An arginine one place from the C-terminus stands out in this site, a long, positively charged side chain beside a helical face of small and hydrophobic residues. It belongs to the target, a DUF4145 domain-containing protein from Pseudonocardia, of which the sequence here may be a single domain. The binder is a nanobody, numbered sequentially along its chain and not by an antibody scheme. All structures are computed, and every statement about binding rests on a prediction about the interface, not a measurement.

Target: MTYSKRIETMRVIAGGHPSLSQSNKIQAIYGEFNSIKSCFRRKGAAGWLLSVLYTTRALDTCLSEIISSKHWTPKGAALGGYLKELEARAVLTAVERQLYQATVVKKRNRYMHEAGATPSNVEADRILTDMHACFVIVTSRV

Starting design: EVQLVESGGGVVQPGGSLRLSCVASRITVSDYFMAWYRQTPGNQRDWLATIEESDIKVYADSVKGRFTVSRDNAKNTVYLQMNSLRPEDTALYYCRDLYYAYWGQGTLVTVSS

Co-folded model of the target and the binder:
Amino acid sequence: MTYSKRIETMRVIAGGHPSLSQSNKIQAIYGEFNSIKSCFRRKGAAGWLLSVLYTTRALDTCLSEIISSKHWTPKGAALGGYLKELEARAVLTAVERQLYQATVVKKRNRYMHEAGATPSNVEADRILTDMHACFVIVTSRV
Amino acid sequence: EVQLVESGGGVVQPGGSLRLSCVASRITVSDYFMAWYRQTPGNQRDWLATIEESDIKVYADSVKGRFTVSRDNAKNTVYLQMNSLRPEDTALYYCRDLYYAYWGQGTLVTVSS
Repeated sequence: MTYSKRIETMRVIAGGHPSLSQSNKIQAIYGEFNSIKSCFRRKGAAGWLLSVLYTTRALDTCLSEIISSKHWTPKGAALGGYLKELEARAVLTAVERQLYQATVVKKRNRYMHEAGATPSNVEADRILTDMHACFVIVTSRV
Repeated sequence: EVQLVESGGGVVQPGGSLRLSCVASRITVSDYFMAWYRQTPGNQRDWLATIEESDIKVYADSVKGRFTVSRDNAKNTVYLQMNSLRPEDTALYYCRDLYYAYWGQGTLVTVSS
């Protein structure tokens, strides 16, 4: 599946899922999806780095809105805490939470804190792939 | 455009087994995350099992160890093998693609003595 197709399917899901489509942040979420797509189209080191940042921020916002719409208290204020809350609610299994912690959260933290670190095109595509899987899985279960 | 047709439901005694089938058209089941759900009257659809495009399989706690999801790519079909059936498993069972969220019409499973 191409990066463009992954973005298209997430937009369709967000438009049809009440926790996202009825959020006052839905237009910002669409903007994040567009930014990811633009970064992949641009390519190059700056494009790959920005794609990771936008991908993780998009997922963070989407999960935050889902958790808020359910009136759940997140286990923490950032993406890792949202994943733990979704595990506690049996939306994610422990294995799924650990996977997304390692593939999305940890890799974002590396590029936030390590000067000169730049993802390859393969790594950026993998992070988008894992983010897309997380989004699809969570929205299919809440 | 996309069609998902569930079959294999029926009446079975407690402790019995059934295999449900979901035949897809206009999508290739091996390229998509596919899932099974069930619904009892007056309730929301409950997620049961997911099969990822990578063949990773995940189950809800209520069915883990009793139900198995699988697919046959040559037949473009997803299966749900249900063993050790209980009266509480009585429901209308649906398959779904998780990307476009198309639903089938469902197949009824009744577990009663």

In the starting model, the binder's framework residue W47 lies against that arginine, R141, and its Y37 hydrogen-bonds to the backbone of target S140. Each step makes substitutions in the working design, the best so far, and is compared with it.

## Step 1: CDR3 position 99

Y99->V gives a poorer predicted binder. The binder's tyrosine spans target M1, T9, H132 and V136, whereas valine reaches only T9 and V12. Other contacts appear, including a salt bridge from binder E53 to target R6, but they apparently cannot make up for the ring's broad coverage. The tyrosine stays.

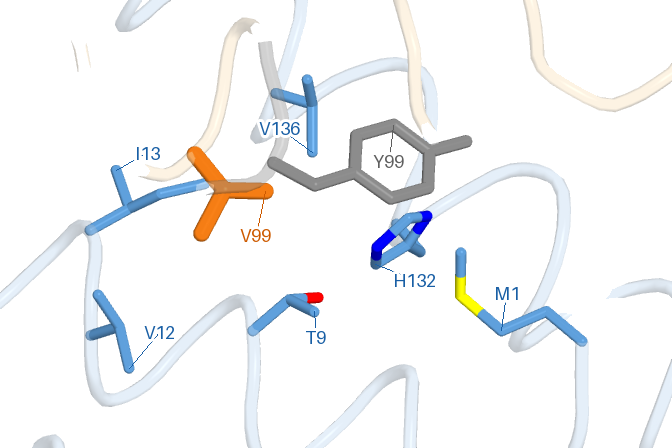
Y99->V beside target M1, T9, V12, I13, H132 and V136, with the old side chain in gray, the new one in orange and target residues in blue. Dashes in these pictures mark polar contacts in a single prediction; the text counts only contacts that most of the models share.

## Step 2: CDR3 position 96

With R96->K, the design comes out behind in the prediction. The binder's arginine only grazes target S140, and lysine keeps the charge but makes no lasting contact. So small a change at the interface does not explain the result, and the arginine is retained.

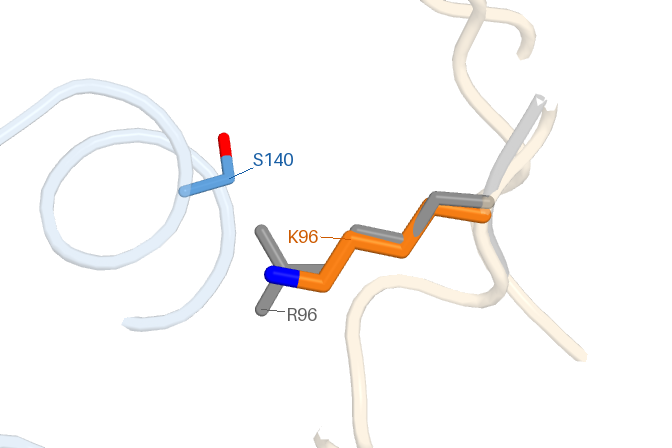
R96->K near target S140.

## Step 3: CDR3 positions 98 and 99

L98->Q + Y99->T yields a much poorer predicted binder. In the working design, the leucine rests on target V136 and S140, and the tyrosine also covers V136. The variant cannot be placed reliably on the target, so its contacts are unknown. Two polar replacements plausibly suit this hydrophobic patch badly, though their effects cannot be separated.

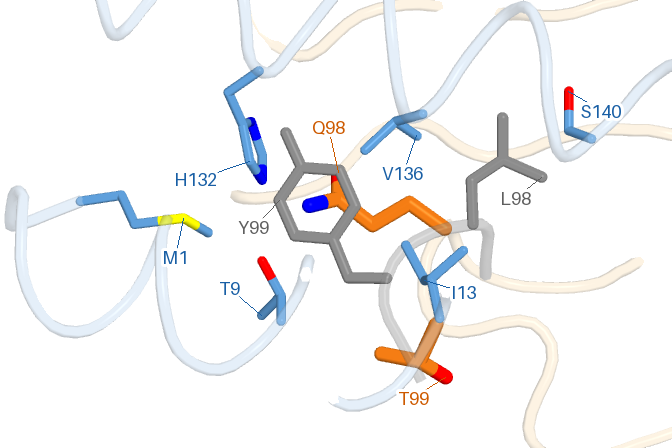
L98->Q + Y99->T laid onto the earlier design's pose, with target M1, T9, I13, H132, V136 and S140.

## Step 4: CDR1 position 33

F33->Y comes out far behind in the prediction. The binder's phenylalanine sits against target A133 and I137, and with tyrosine no dependable pose emerges. The only addition is a hydroxyl, which may be hard to accommodate against side chains that offer it no hydrogen bond.

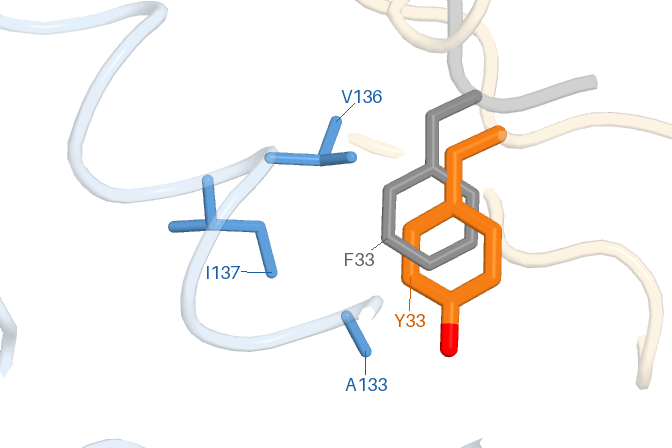
F33->Y beside target A133, V136 and I137.

## Step 5: positions 58 and 101

V58->T + A101->M makes a better predicted binder. In CDR2, threonine keeps valine's contact with target E96 and adds a hydrogen bond to R141. In CDR3, methionine brushes target G16, where alanine had no steady partner. Elsewhere, binder E53 pairs with target R6, and binder Y100 meets target V12.

Threonine is about the size of valine but carries a hydroxyl, a sensible fit between two charged residues. That is a plausible source of the gain, although neither substitution is tested alone. Both enter the working design.

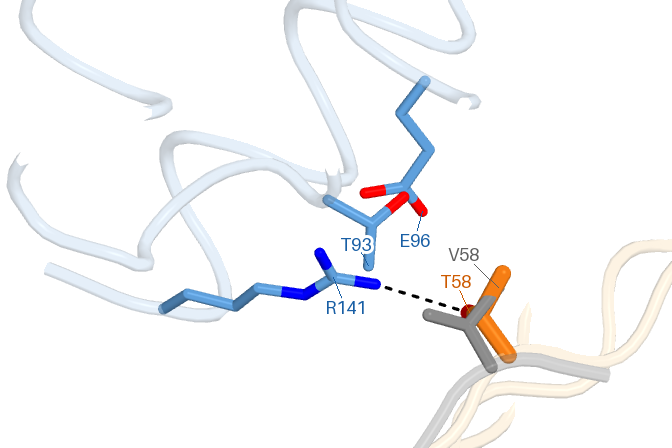
V58->T with target T93, E96 and R141.

## Step 6: CDR1 positions 31 and 33

The prediction puts D31->E + F33->Y behind the new working design. Binder position 31 loses its faint contact with target M1. Phenylalanine now covers target A133, V136 and I137, and tyrosine holds only the last two. This fits the idea of an unwelcome hydroxyl, though the glutamate may also contribute.

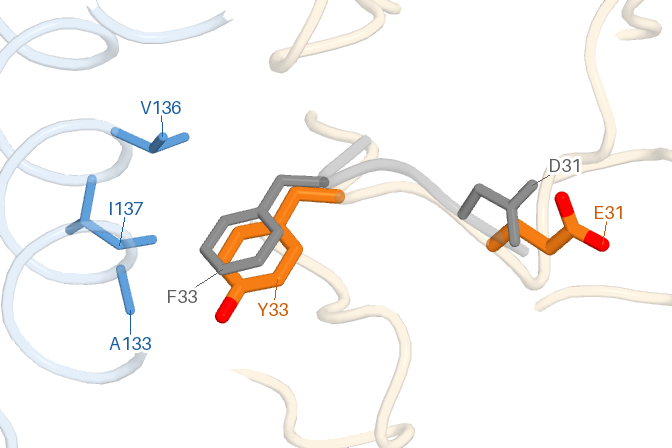
D31->E + F33->Y, with target A133, V136 and I137.

## Step 7: CDR3 positions 96 and 99

R96->P + Y99->W produces a far poorer predicted binder. The model settles on no trustworthy arrangement, so nothing can be said of what replaces the tyrosine's contacts or the arginine's light touch on target S140. Proline could distort the base of the loop, or tryptophan could be too bulky among target M1, T9, H132 and V136.

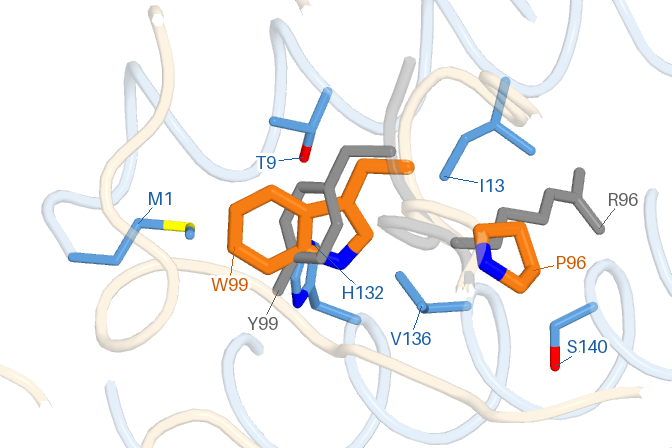
R96->P + Y99->W superimposed on the earlier design's pose, with target M1, T9, I13, H132, V136 and S140.

## Step 8: positions 53 and 96

After E53->L + R96->A, the design falls far behind in the prediction. The CDR2 glutamate forms a salt bridge with target R6, which leucine cannot do. However, the variant has no reliable pose, and step 2 shows that binder R96 is sensitive even to a mild change, so either substitution could be responsible.

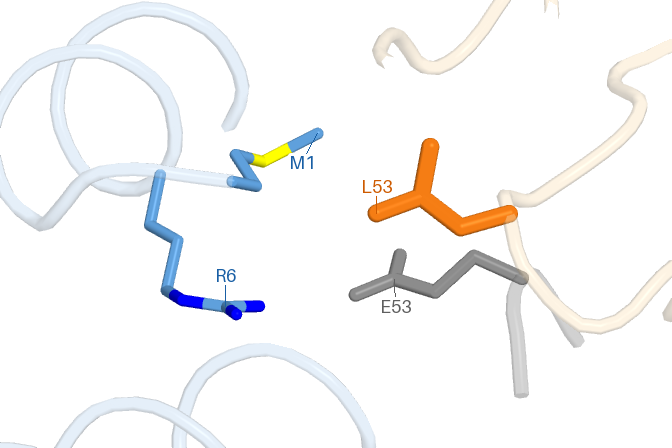
E53->L near target M1 and R6.

## Step 9: positions 33 and 99

F33->L + Y99->Q is a poorer predicted binder. Leucine keeps target A133 and I137 but loses V136, and glutamine only skims the surface that the tyrosine covered. Binder Y100 also leaves target V12. Some contacts are gained, including a hydrogen bond from binder T50 to target R141, but they seem not to offset the loss of two aromatic rings.

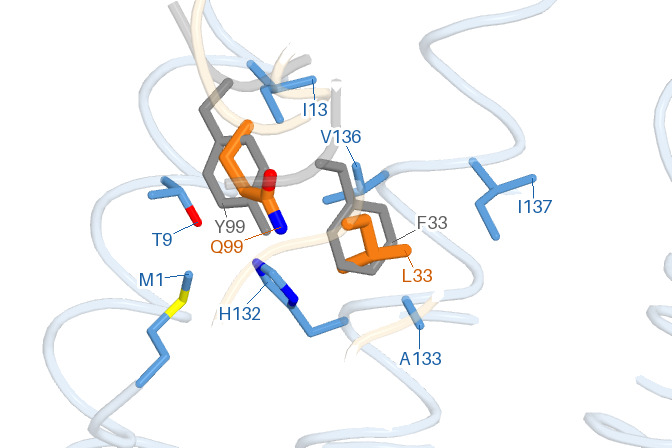
F33->L + Y99->Q among target M1, T9, I13, H132, A133, V136 and I137.

## Step 10: positions 31 and 52

D31->E + E52->Y comes out ahead in the prediction. Binder position 31 just reaches target M1 with either side chain. The CDR2 glutamate at 52 has only marginal contact with target A133 and I137, and in the starting model it sat near the like charge of target E96. Tyrosine hydrogen-bonds to the target's E96 and Y100 and lies against both, as well as I137. Binder T50 also gains a hydrogen bond to target R141.

A ring tipped with a hydroxyl suits this part-polar, part-hydrophobic spot. The contacts point to the tyrosine, though the pair is tested together, and both substitutions are carried forward.

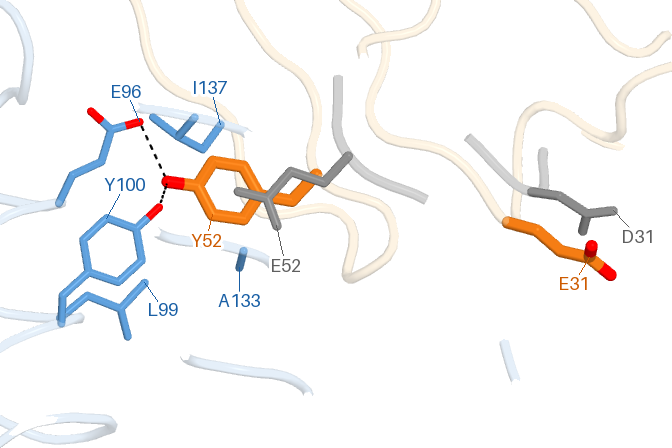
D31->E + E52->Y, with target E96, L99, Y100, A133 and I137.

## Step 11: CDR2 position 52

Y52->D leaves a poorer predicted binder. Aspartate maintains none of the tyrosine's contacts with the target's E96, Y100 and I137. It is probably too short to reach them, and it returns a negative charge to the neighborhood of E96. The working design keeps its tyrosine.

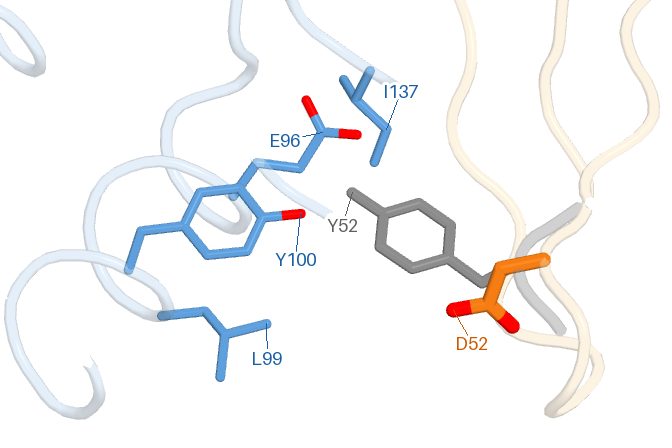
Y52->D facing target E96, L99, Y100 and I137.

## Step 12: CDR2 positions 50 and 53

T50->S + E53->N lands far behind in the prediction. Serine fails to hold threonine's hydrogen bond to target R141, and neutral asparagine trades the salt bridge with R6 for a glancing contact with M1. CDR3 loosens too: binder Y99 leaves target V136, and binder Y100 loses target V12 and a hydrogen bond to K5. Substitutions that look conservative thus remove links to two target arginines, though the share of each is unknown.

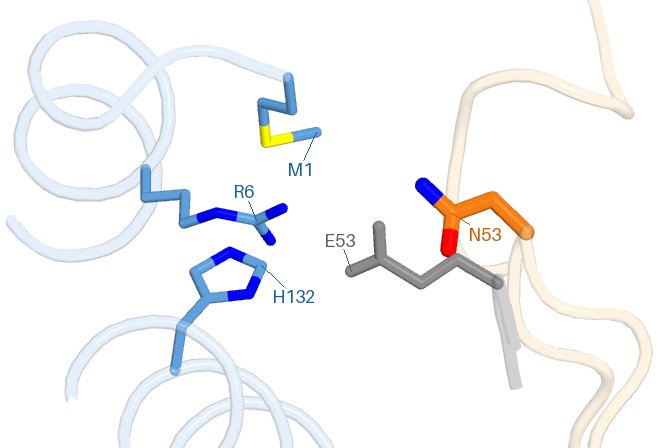
E53->N near target M1, R6 and H132.

## Step 13: CDR2 position 52

Y52->S is a much poorer predicted binder. Serine has a hydroxyl, as tyrosine does, yet makes no sustained contact with the target. Since this neutral residue falls behind as well as aspartate, charge alone cannot be the explanation. The position appears to need the ring, both for packing and to carry the hydroxyl out to the target's E96 and Y100.

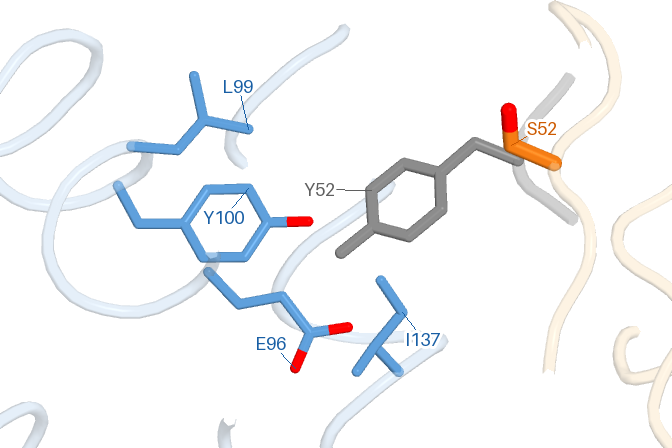
Y52->S facing target E96, L99, Y100 and I137.

## Step 14: CDR1 position 33

With F33->W, the design ends up far behind in the prediction. Tryptophan contacts the same target residues, A133, V136 and I137, but the binder shifts. Three polar links break, from binder Y52 to target Y100, binder E53 to target R6, and binder T58 to target R141. The larger ring seems to keep its own contacts at the expense of its neighbors.

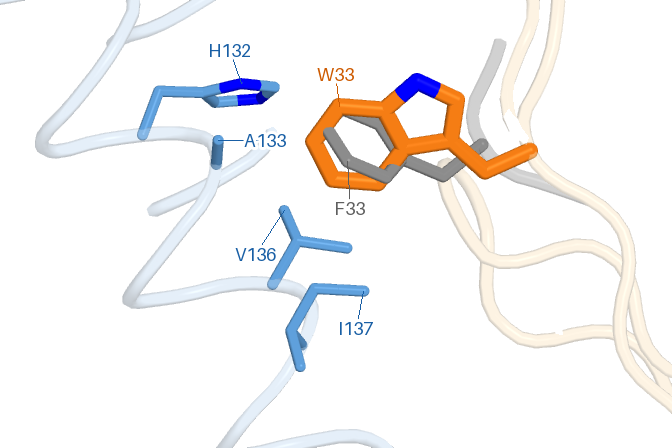
F33->W against target H132, A133, V136 and I137.

## Step 15: CDR1 position 32

Y32->H gives a better predicted binder. Neither side chain steadily contacts the target, and the hydrogen bond from binder Y100 to target K5 is lost, so the contacts do not account for the gain. The histidine joins the working design.

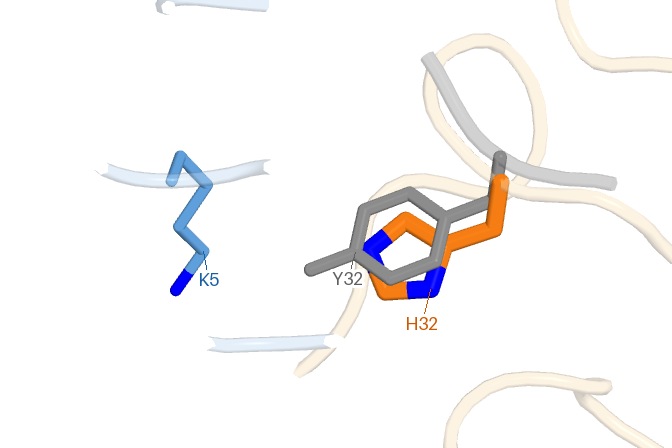
Y32->H, with target K5.

## What the target wants

The best design overall carries D31->E + Y32->H + E52->Y + V58->T + A101->M. It is a far better predicted binder than the starting design, and its interface is modelled with confidence.

Final design: EVQLVESGGGVVQPGGSLRLSCVASRITVSEHFMAWYRQTPGNQRDWLATIYESDIKTYADSVKGRFTVSRDNAKNTVYLQMNSLRPEDTALYYCRDLYYMYWGQGTLVTVSS

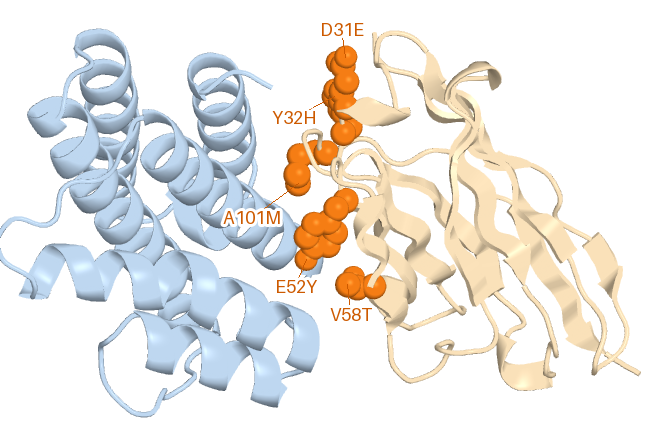
The whole final complex, with the target in pale blue, the binder in pale orange and the side chains that differ from the start as orange spheres.

The predictions favor a closely fitted hydrophobic center. Target A133, V136 and I137 are best met by phenylalanine at binder position 33, with leucine at 98 over V136 and S140. Tyrosine at 99 extends the coverage across target M1, T9, H132 and V136.

Around that center, they favor polar groups that reach their partners. The binder's Y52 hydrogen-bonds to the target's E96 and Y100, its threonines at 50 and 58 engage R141, with T58 also bonding to E96, and its E53 pairs with R6. The framework adds Y37 at the backbone of target S140 and W47 against T93 and R141, though neither is varied here.

The predictions argue against a hydroxyl or extra bulk at binder position 33, short side chains at 52 or 99 and, less certainly, loss of the negative charge at 53. They also favor keeping the binder's R96 and adopting H32, for reasons the contacts do not reveal.